# Substitutions in a minibinder against a mycobacterial MPT63-like domain

The target, an MPT63-like domain-containing protein from Mycobacteriaceae (possibly just one domain of it): MLAGPQSSCTSSAAAAPIDLRTVEVKVGKVAGRAGESAQVTMTYTGGPPATGTVLWSLLATNPAGSTVQLGYKTLDGQKAGYFYFLFAEGTQHNMDGFADTDTPGEIGMILPQAGLDALGPVWWWSAAVNVDGLDIDFCPDPA

The starting 81-residue minibinder: ESFMAKLPAGFLREHGDALERMSQEDIRAAMRPVLKRHIAEVRRDGIDVKEALGKGLSESDVFEAAAQLINFIKRMRKAAR

The site is a strand surface with its adjoining loops. The binder's M4, L57, A65 and L69 gather around the target's F85 and F87. Further along binder helix 4, F72 lies against target L59, T61, T67 and S126, and R75 pairs with target D135. Binder helix 2 meets the target's G133 to D135.

All structures and changes in binding here are computed, not measured. Each mutant is built on and compared with the parent, meaning the best design so far.

## Helix 4 and the flanking contacts

Bottom line on L69H: poorer predicted binding. The binder's L69, in helix 4, rests against target T67 and F87. Histidine keeps both neighbours and adds a hydrogen bond to T67. One possibility is that the bond does not repay the cost of fitting a rigid, polar ring beside F87.

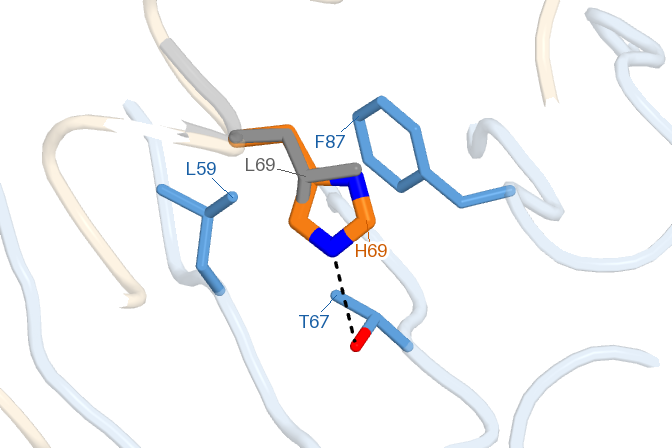
L69H beside target L59, T67 and F87, with the old side chain in gray, the new one in orange and target residues in blue. Throughout, dashed lines are the polar contacts of just the one model drawn; the text goes by what most predictions agree on, which may be fewer bonds.

The E41Q/A66G/A67V mutant's affinity is estimated to be higher than the parent's. Neither position 41 in helix 2 nor 66 and 67 in helix 4 holds a steady target contact, before or after, and binder N71 even loses its hydrogen bond to target D135. The contacts don't explain the gain, and no single substitution can take credit. All three carry forward.

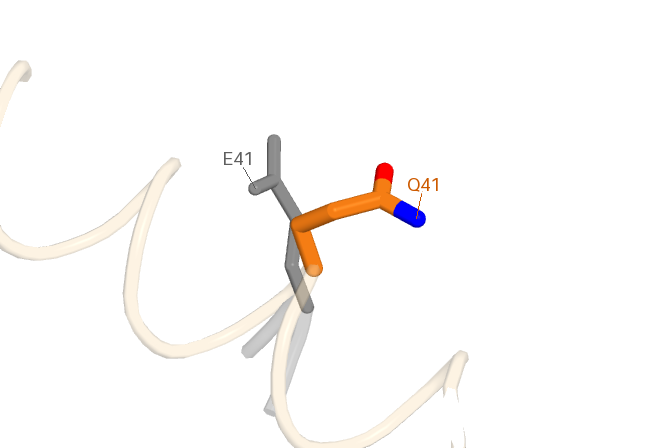
E41Q, with no target residue near enough to draw.

S2R/R28G/E64Q is predicted to destabilize the complex greatly. At the binder's N-terminus, R2 keeps serine's hydrogen bond to the target E89 backbone and adds packing there. Glycine in helix 2 gives up R28's packing and backbone hydrogen bond at target G133, and binder E25 comes off target L134. In helix 4, E64 only grazed G133, while Q64 hydrogen-bonds to target K73. The individual effects can't be separated.

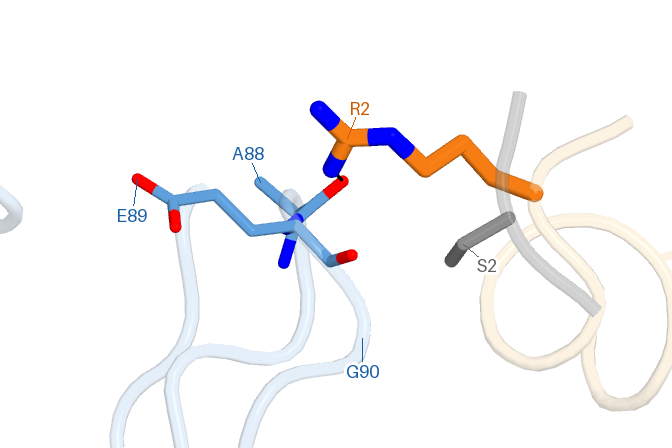
S2R beside target A88, E89 and G90.

Judged against the parent, F72V confers greatly diminished predicted binding. The binder's F72 spreads across target M1, L59, A60, T61, T67 and S126, whereas the valine mutant cannot be placed reliably on the target. A short, branched side chain presumably cannot cover the surface that a flat ring does.

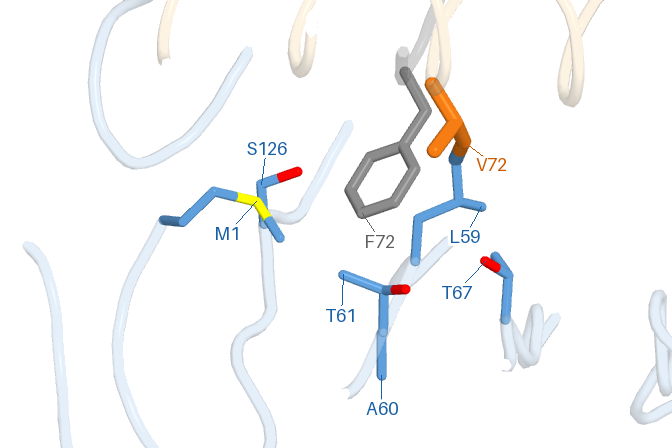
F72V amid target M1, L59, A60, T61, T67 and S126.

## The binder's middle loop and C-terminal helix

For K55P, the bottom line is that predicted binding is essentially unaffected. Neither lysine nor proline at this binder loop position engages the target steadily, and the loop seems to accept proline's restricted backbone. The parent keeps K55.

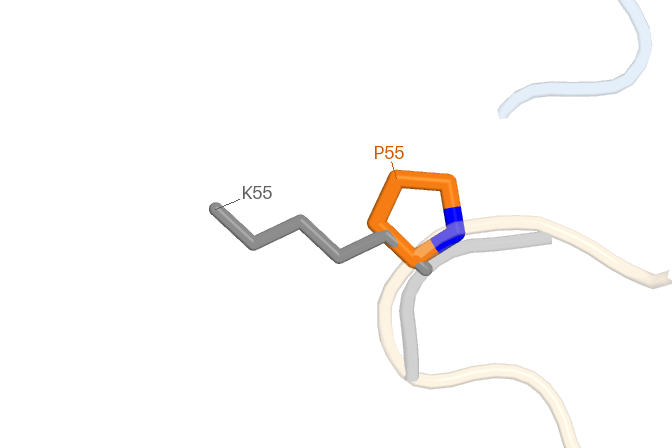
K55P, with no target residue within drawing range.

The Q68R/F72Y/R75Q mutant's estimated affinity is far below the parent's. In the parent's helix 4, Q68 hydrogen-bonds to target Q69 and F72 covers the patch around L59. R75 forms a salt bridge with target D135, hydrogen-bonds to S126 and leans on F138. The mutant has no trustworthy bound model. Glutamine cannot form that salt bridge and tyrosine's hydroxyl needs extra room, but any of the three could be responsible.

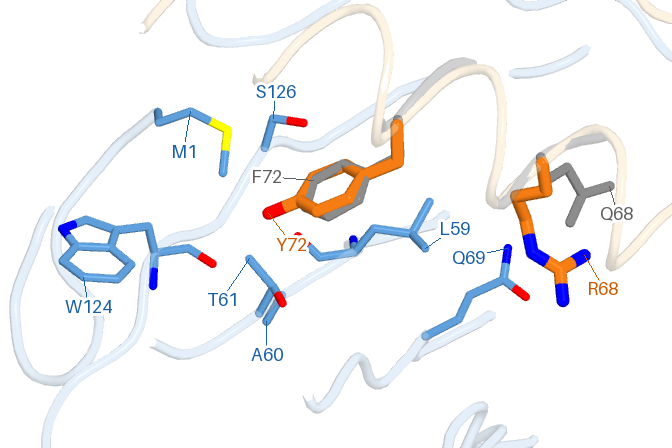
F72Y and Q68R laid onto the parent's pose, near target L59, T61, Q69, W124 and S126.

K78L leaves the modelled complex about as stable as before. Lysine and leucine both just brush target A143 from the end of helix 4, so there is probably too little surface for a hydrophobic side chain to bury. K78 stays.

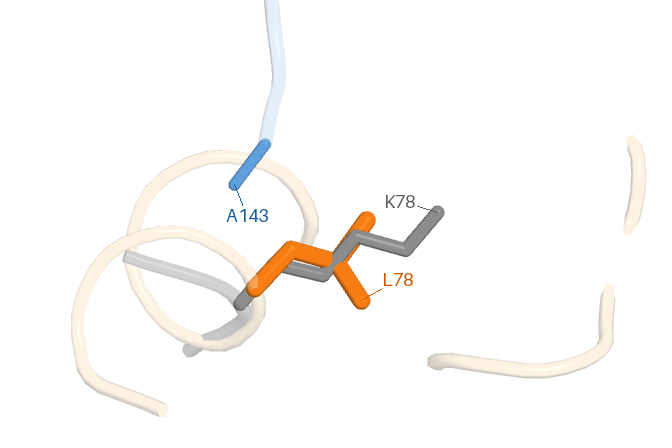
K78L next to target A143.

Against the parent, E25A/L69A/A79Q confers much weaker predicted binding. Alanine shortens both E25, which lay against target L134, and L69, which met T67 and F87. Binder A79 had only skimmed target M1 and A143. The mutant's placement is uncertain; losing packing in two regions together is a plausible cause, though unproven.

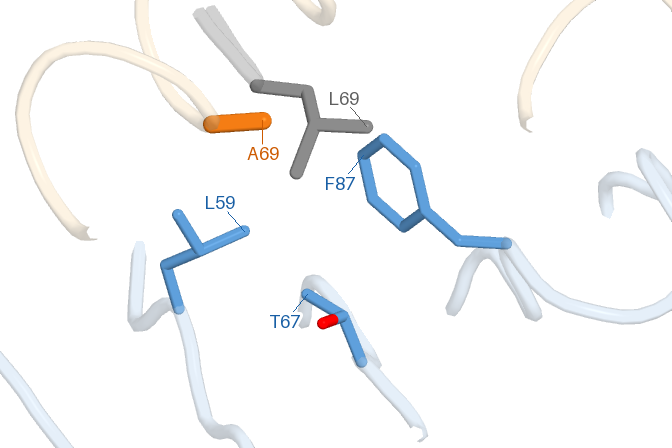
L69A near target L59, T67 and F87.

## Around target F85 and Q92

Bottom line on L57R: much poorer predicted binding. From its binder loop, L57 nestles against target F85 and Q92. Arginine keeps F85, leaves Q92 and hydrogen-bonds to the G90 backbone. That bond is apparently a poor trade for compact, nonpolar packing.

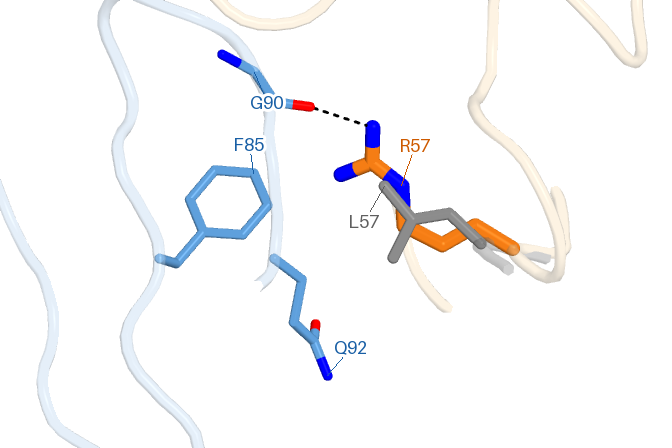
L57R with target F85, G90 and Q92.

The L57Y mutant's affinity is also estimated to be far lower than the parent's. Tyrosine touches target F85 and Q92 just as leucine does, so the contacts alone don't account for it. Since both replacements are larger and more polar, I infer that this spot suits leucine's size and greasiness.

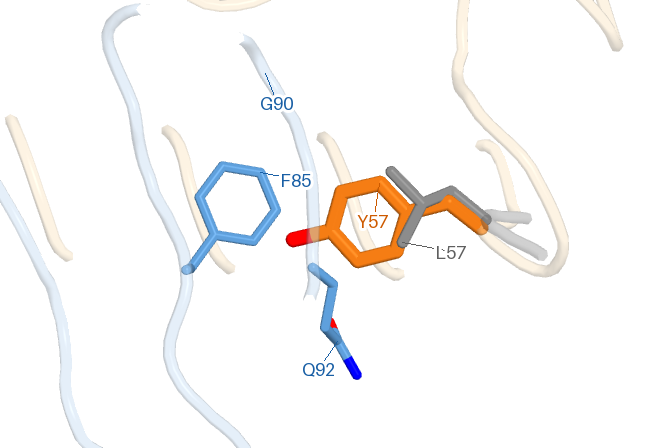
L57Y with target F85, G90 and Q92.

## Helix 1 and the binder's supporting residues

P8I is predicted to stabilize the complex. Neither residue at this helix 1 position makes steady contact with the target. Nearby, however, binder S2 gains a hydrogen bond to the target A88 backbone and packing against E89, while binder M4 loses touch with G90. Replacing proline restores a backbone NH and may let the N-terminal segment settle differently. P8I joins the parent.

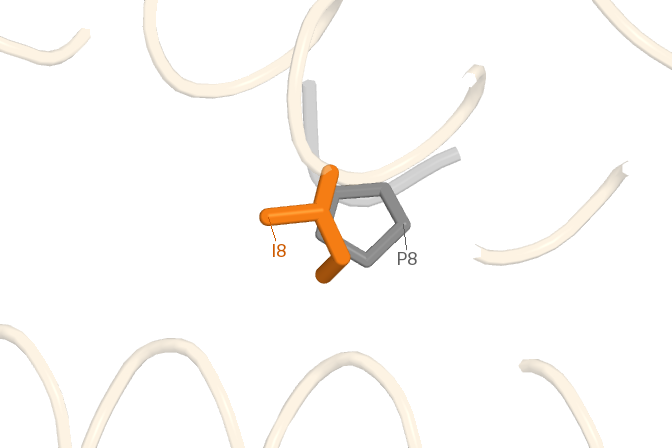
P8I, with no target residue close enough to show.

Compared with this parent, R21K/F63L/M76R confers sharply diminished predicted binding, and no dependable bound arrangement emerges. R21 in helix 1 and F63 in helix 4 had no steady target contacts, while M76 lay against target M1. Arginine puts a charge into that nonpolar contact, and F63L might disturb the binder's own packing. This mutant cannot tell those explanations apart.

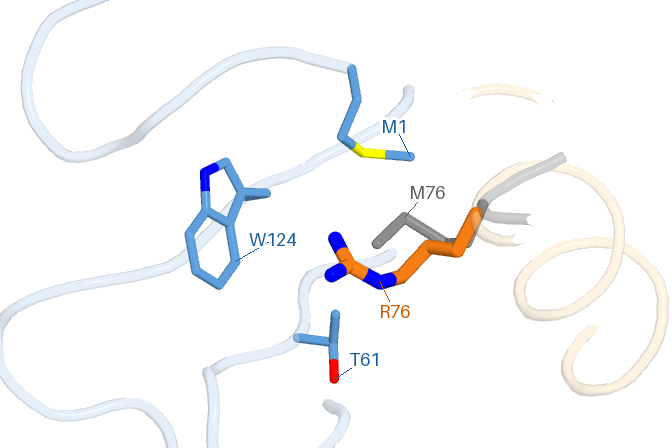
M76R laid onto the parent's pose, near target M1, T61 and W124.

## Helix 4 across the target's strands

The bottom line for A65V is poorer predicted binding. Binder A65 faces target F85 and F87, and valine touches the same rings without reaching anything new. Its branch sits right beside the backbone, which helices tend to dislike and which may make for an awkward fit.

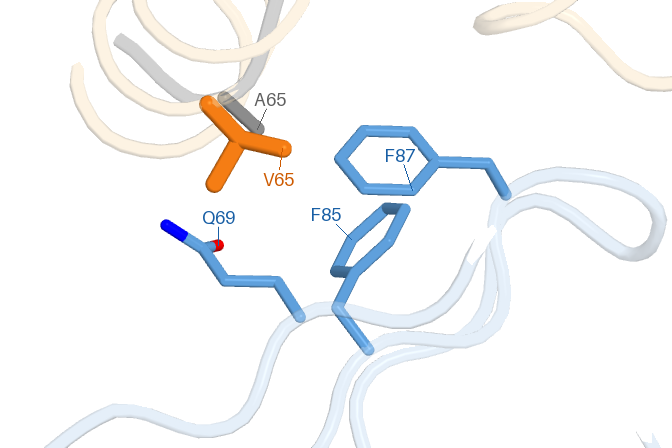
A65V facing target Q69, F85 and F87.

The F72L mutant's estimated affinity falls far below the parent's. The ring's contacts with target M1, L59, A60, T61 and T67 give way to a model with no reliable docking position. Leucine is hydrophobic and comfortable in helices, so this failure, alongside valine's, suggests a need for phenylalanine's breadth and flatness.

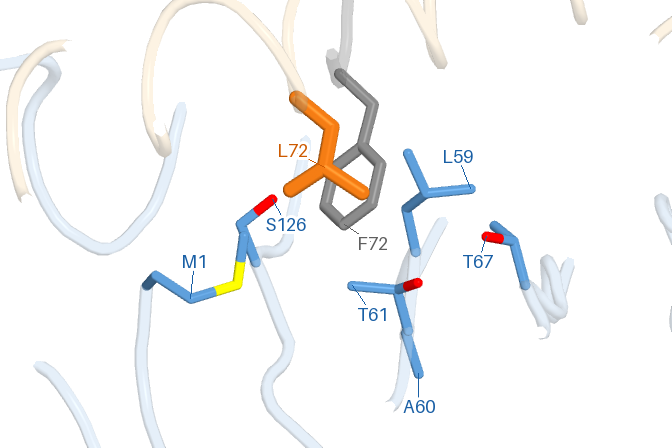
F72L amid target M1, L59, A60, T61, T67 and S126.

A65F stabilizes the complex in the prediction. Phenylalanine retains alanine's contacts with target F85 and F87 and extends to F83 and Q92. Read together with A65V, this suggests there is room further from the helix, where a ring can join the target's aromatic cluster but valine cannot reach. A65F carries forward.

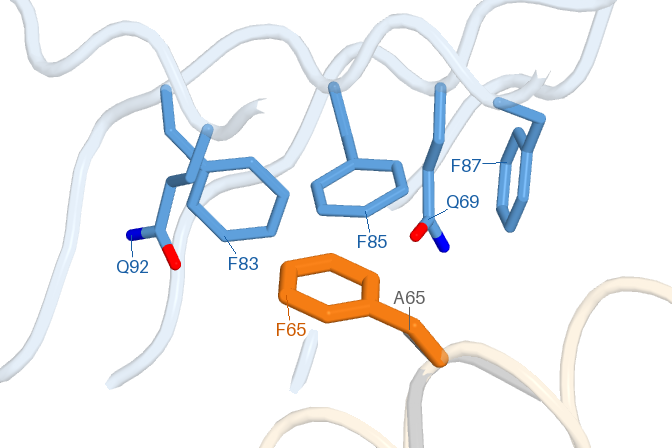
A65F among target Q69, F83, F85, F87 and Q92.

Judged against the updated parent, Q24L/L53Q/F72I confers far weaker predicted binding, with no convincing pose. Q24 in helix 2 lay along target L134 and D135 and hydrogen-bonded to the D135 backbone, which a leucine side chain cannot do. L53 in helix 3 hardly reached target G90. Removing the F72 ring from the L59 patch is the obvious suspect, given the single mutants, but isoleucine is not tested alone.

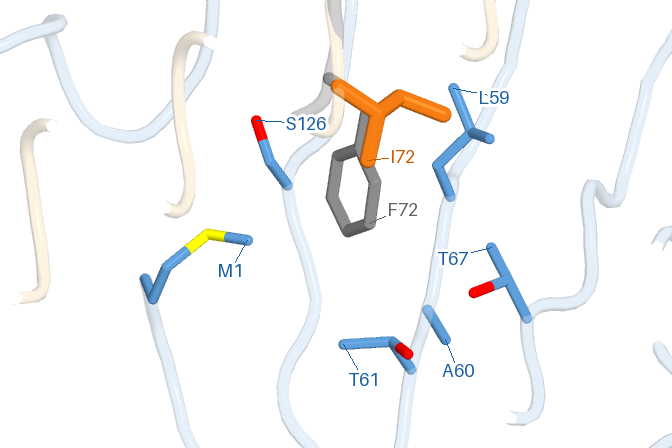
F72I laid onto the parent's pose, amid target M1, L59, A60, T61, T67 and S126.

## Around target T67 and the G133 to F138 edge

Bottom line on S2Q/R75Y/K78F: much poorer predicted binding. In the parent, S2 meets target A88 and E89, R75 engages S126, D135 and F138, and K78 grazes A143. The mutant's position on the target is unresolved. Tyrosine cannot replace the charge pairing with D135, a reasonable suspect, although R75 is never changed by itself.

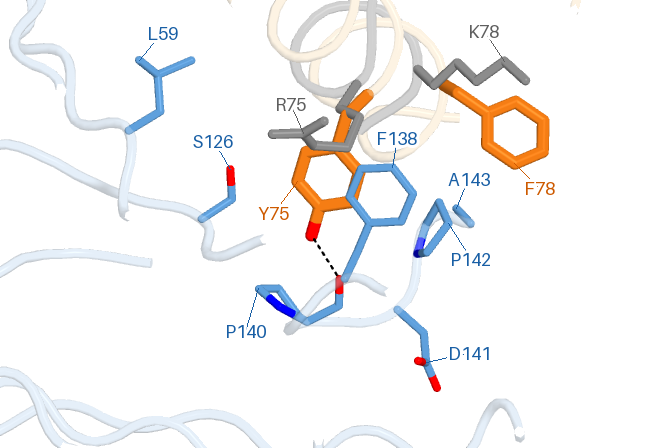
R75Y and K78F near target L59, S126, F138 and P140 to A143.

The L69S mutant's affinity is estimated to be close to the parent's. Serine keeps leucine's contact with target F87 but loses T67, while binder K78 settles against target A143. Leucine's bulk thus looks dispensable here, perhaps because F65 now also covers F87; the histidine and alanine mutants were made before that ring was present. The parent retains L69.

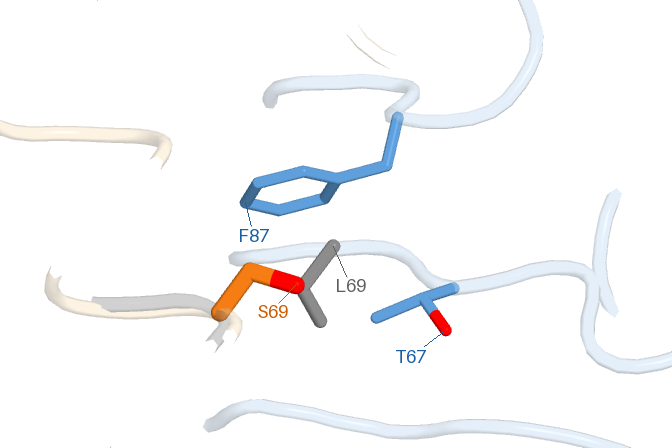
L69S beside target T67 and F87.

R28S leaves the complex's predicted stability about unchanged. Serine drops the hydrogen bond from helix 2 to the target G133 backbone, while binder E64 gains a salt bridge with target K73. The old bond may be worth little, or the new pairing may offset it. Either way, losing arginine alone is unlikely to explain the earlier S2R/R28G/E64Q result. R28 stays.

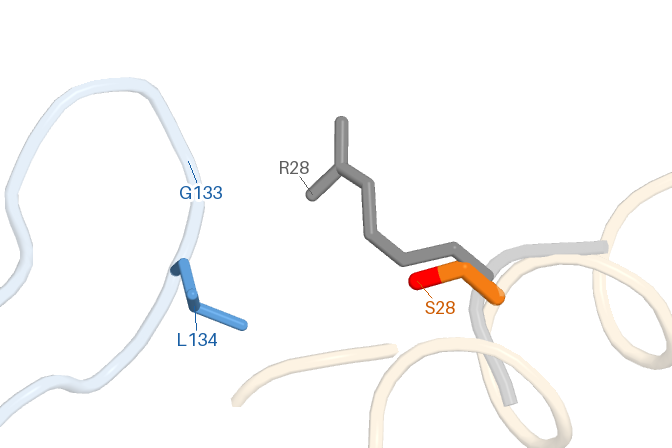
R28S near target G133 and L134.

## What this target wants

The best design combines P8I, E41Q, A65F, A66G and A67V. It has a confidently modelled interface and is predicted to bind far better than the starting binder.

Its sequence: ESFMAKLIAGFLREHGDALERMSQEDIRAAMRPVLKRHIAQVRRDGIDVKEALGKGLSESDVFEFGVQLINFIKRMRKAAR

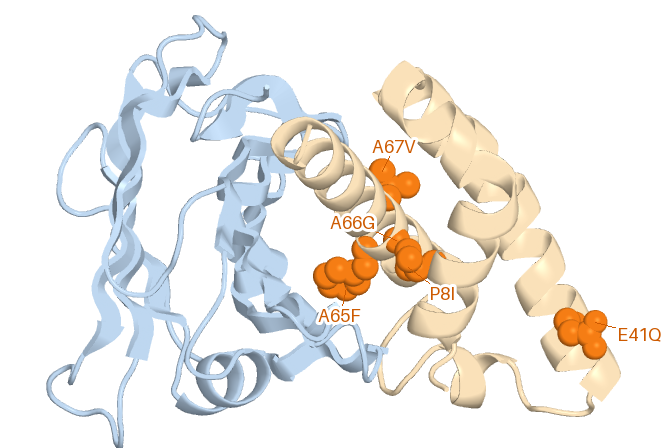
The final complex, with the target in pale blue, the binder in pale orange and side chains that differ from the start as orange spheres.

The predictions favor two phenylalanines on binder helix 4: F72 across the target's L59, T61 and T67 patch, and F65 against its F83, F85 and F87 cluster. They also favor leucine at binder 57, beside target F85 and Q92. Avoid smaller aliphatic residues at 72, valine at 65, and arginine or tyrosine at 57.

Around those anchors, it looks prudent to keep binder R75 for target D135, Q24 and Q68 for their hydrogen bonds, and M76 against target M1 and T61, though the evidence comes only from combined substitutions. Binder M4 lies on target F85 and F87 but is untested.

Binder positions 28, 55, 69 and 78 each tolerate a replacement, although histidine at 69 is disfavored despite its extra hydrogen bond. Away from the interface, the predictions favor isoleucine over proline at 8, and Q41, G66 and V67 as a set. At the interface itself, they favor well-fitted nonpolar packing over simply adding hydrogen bonds.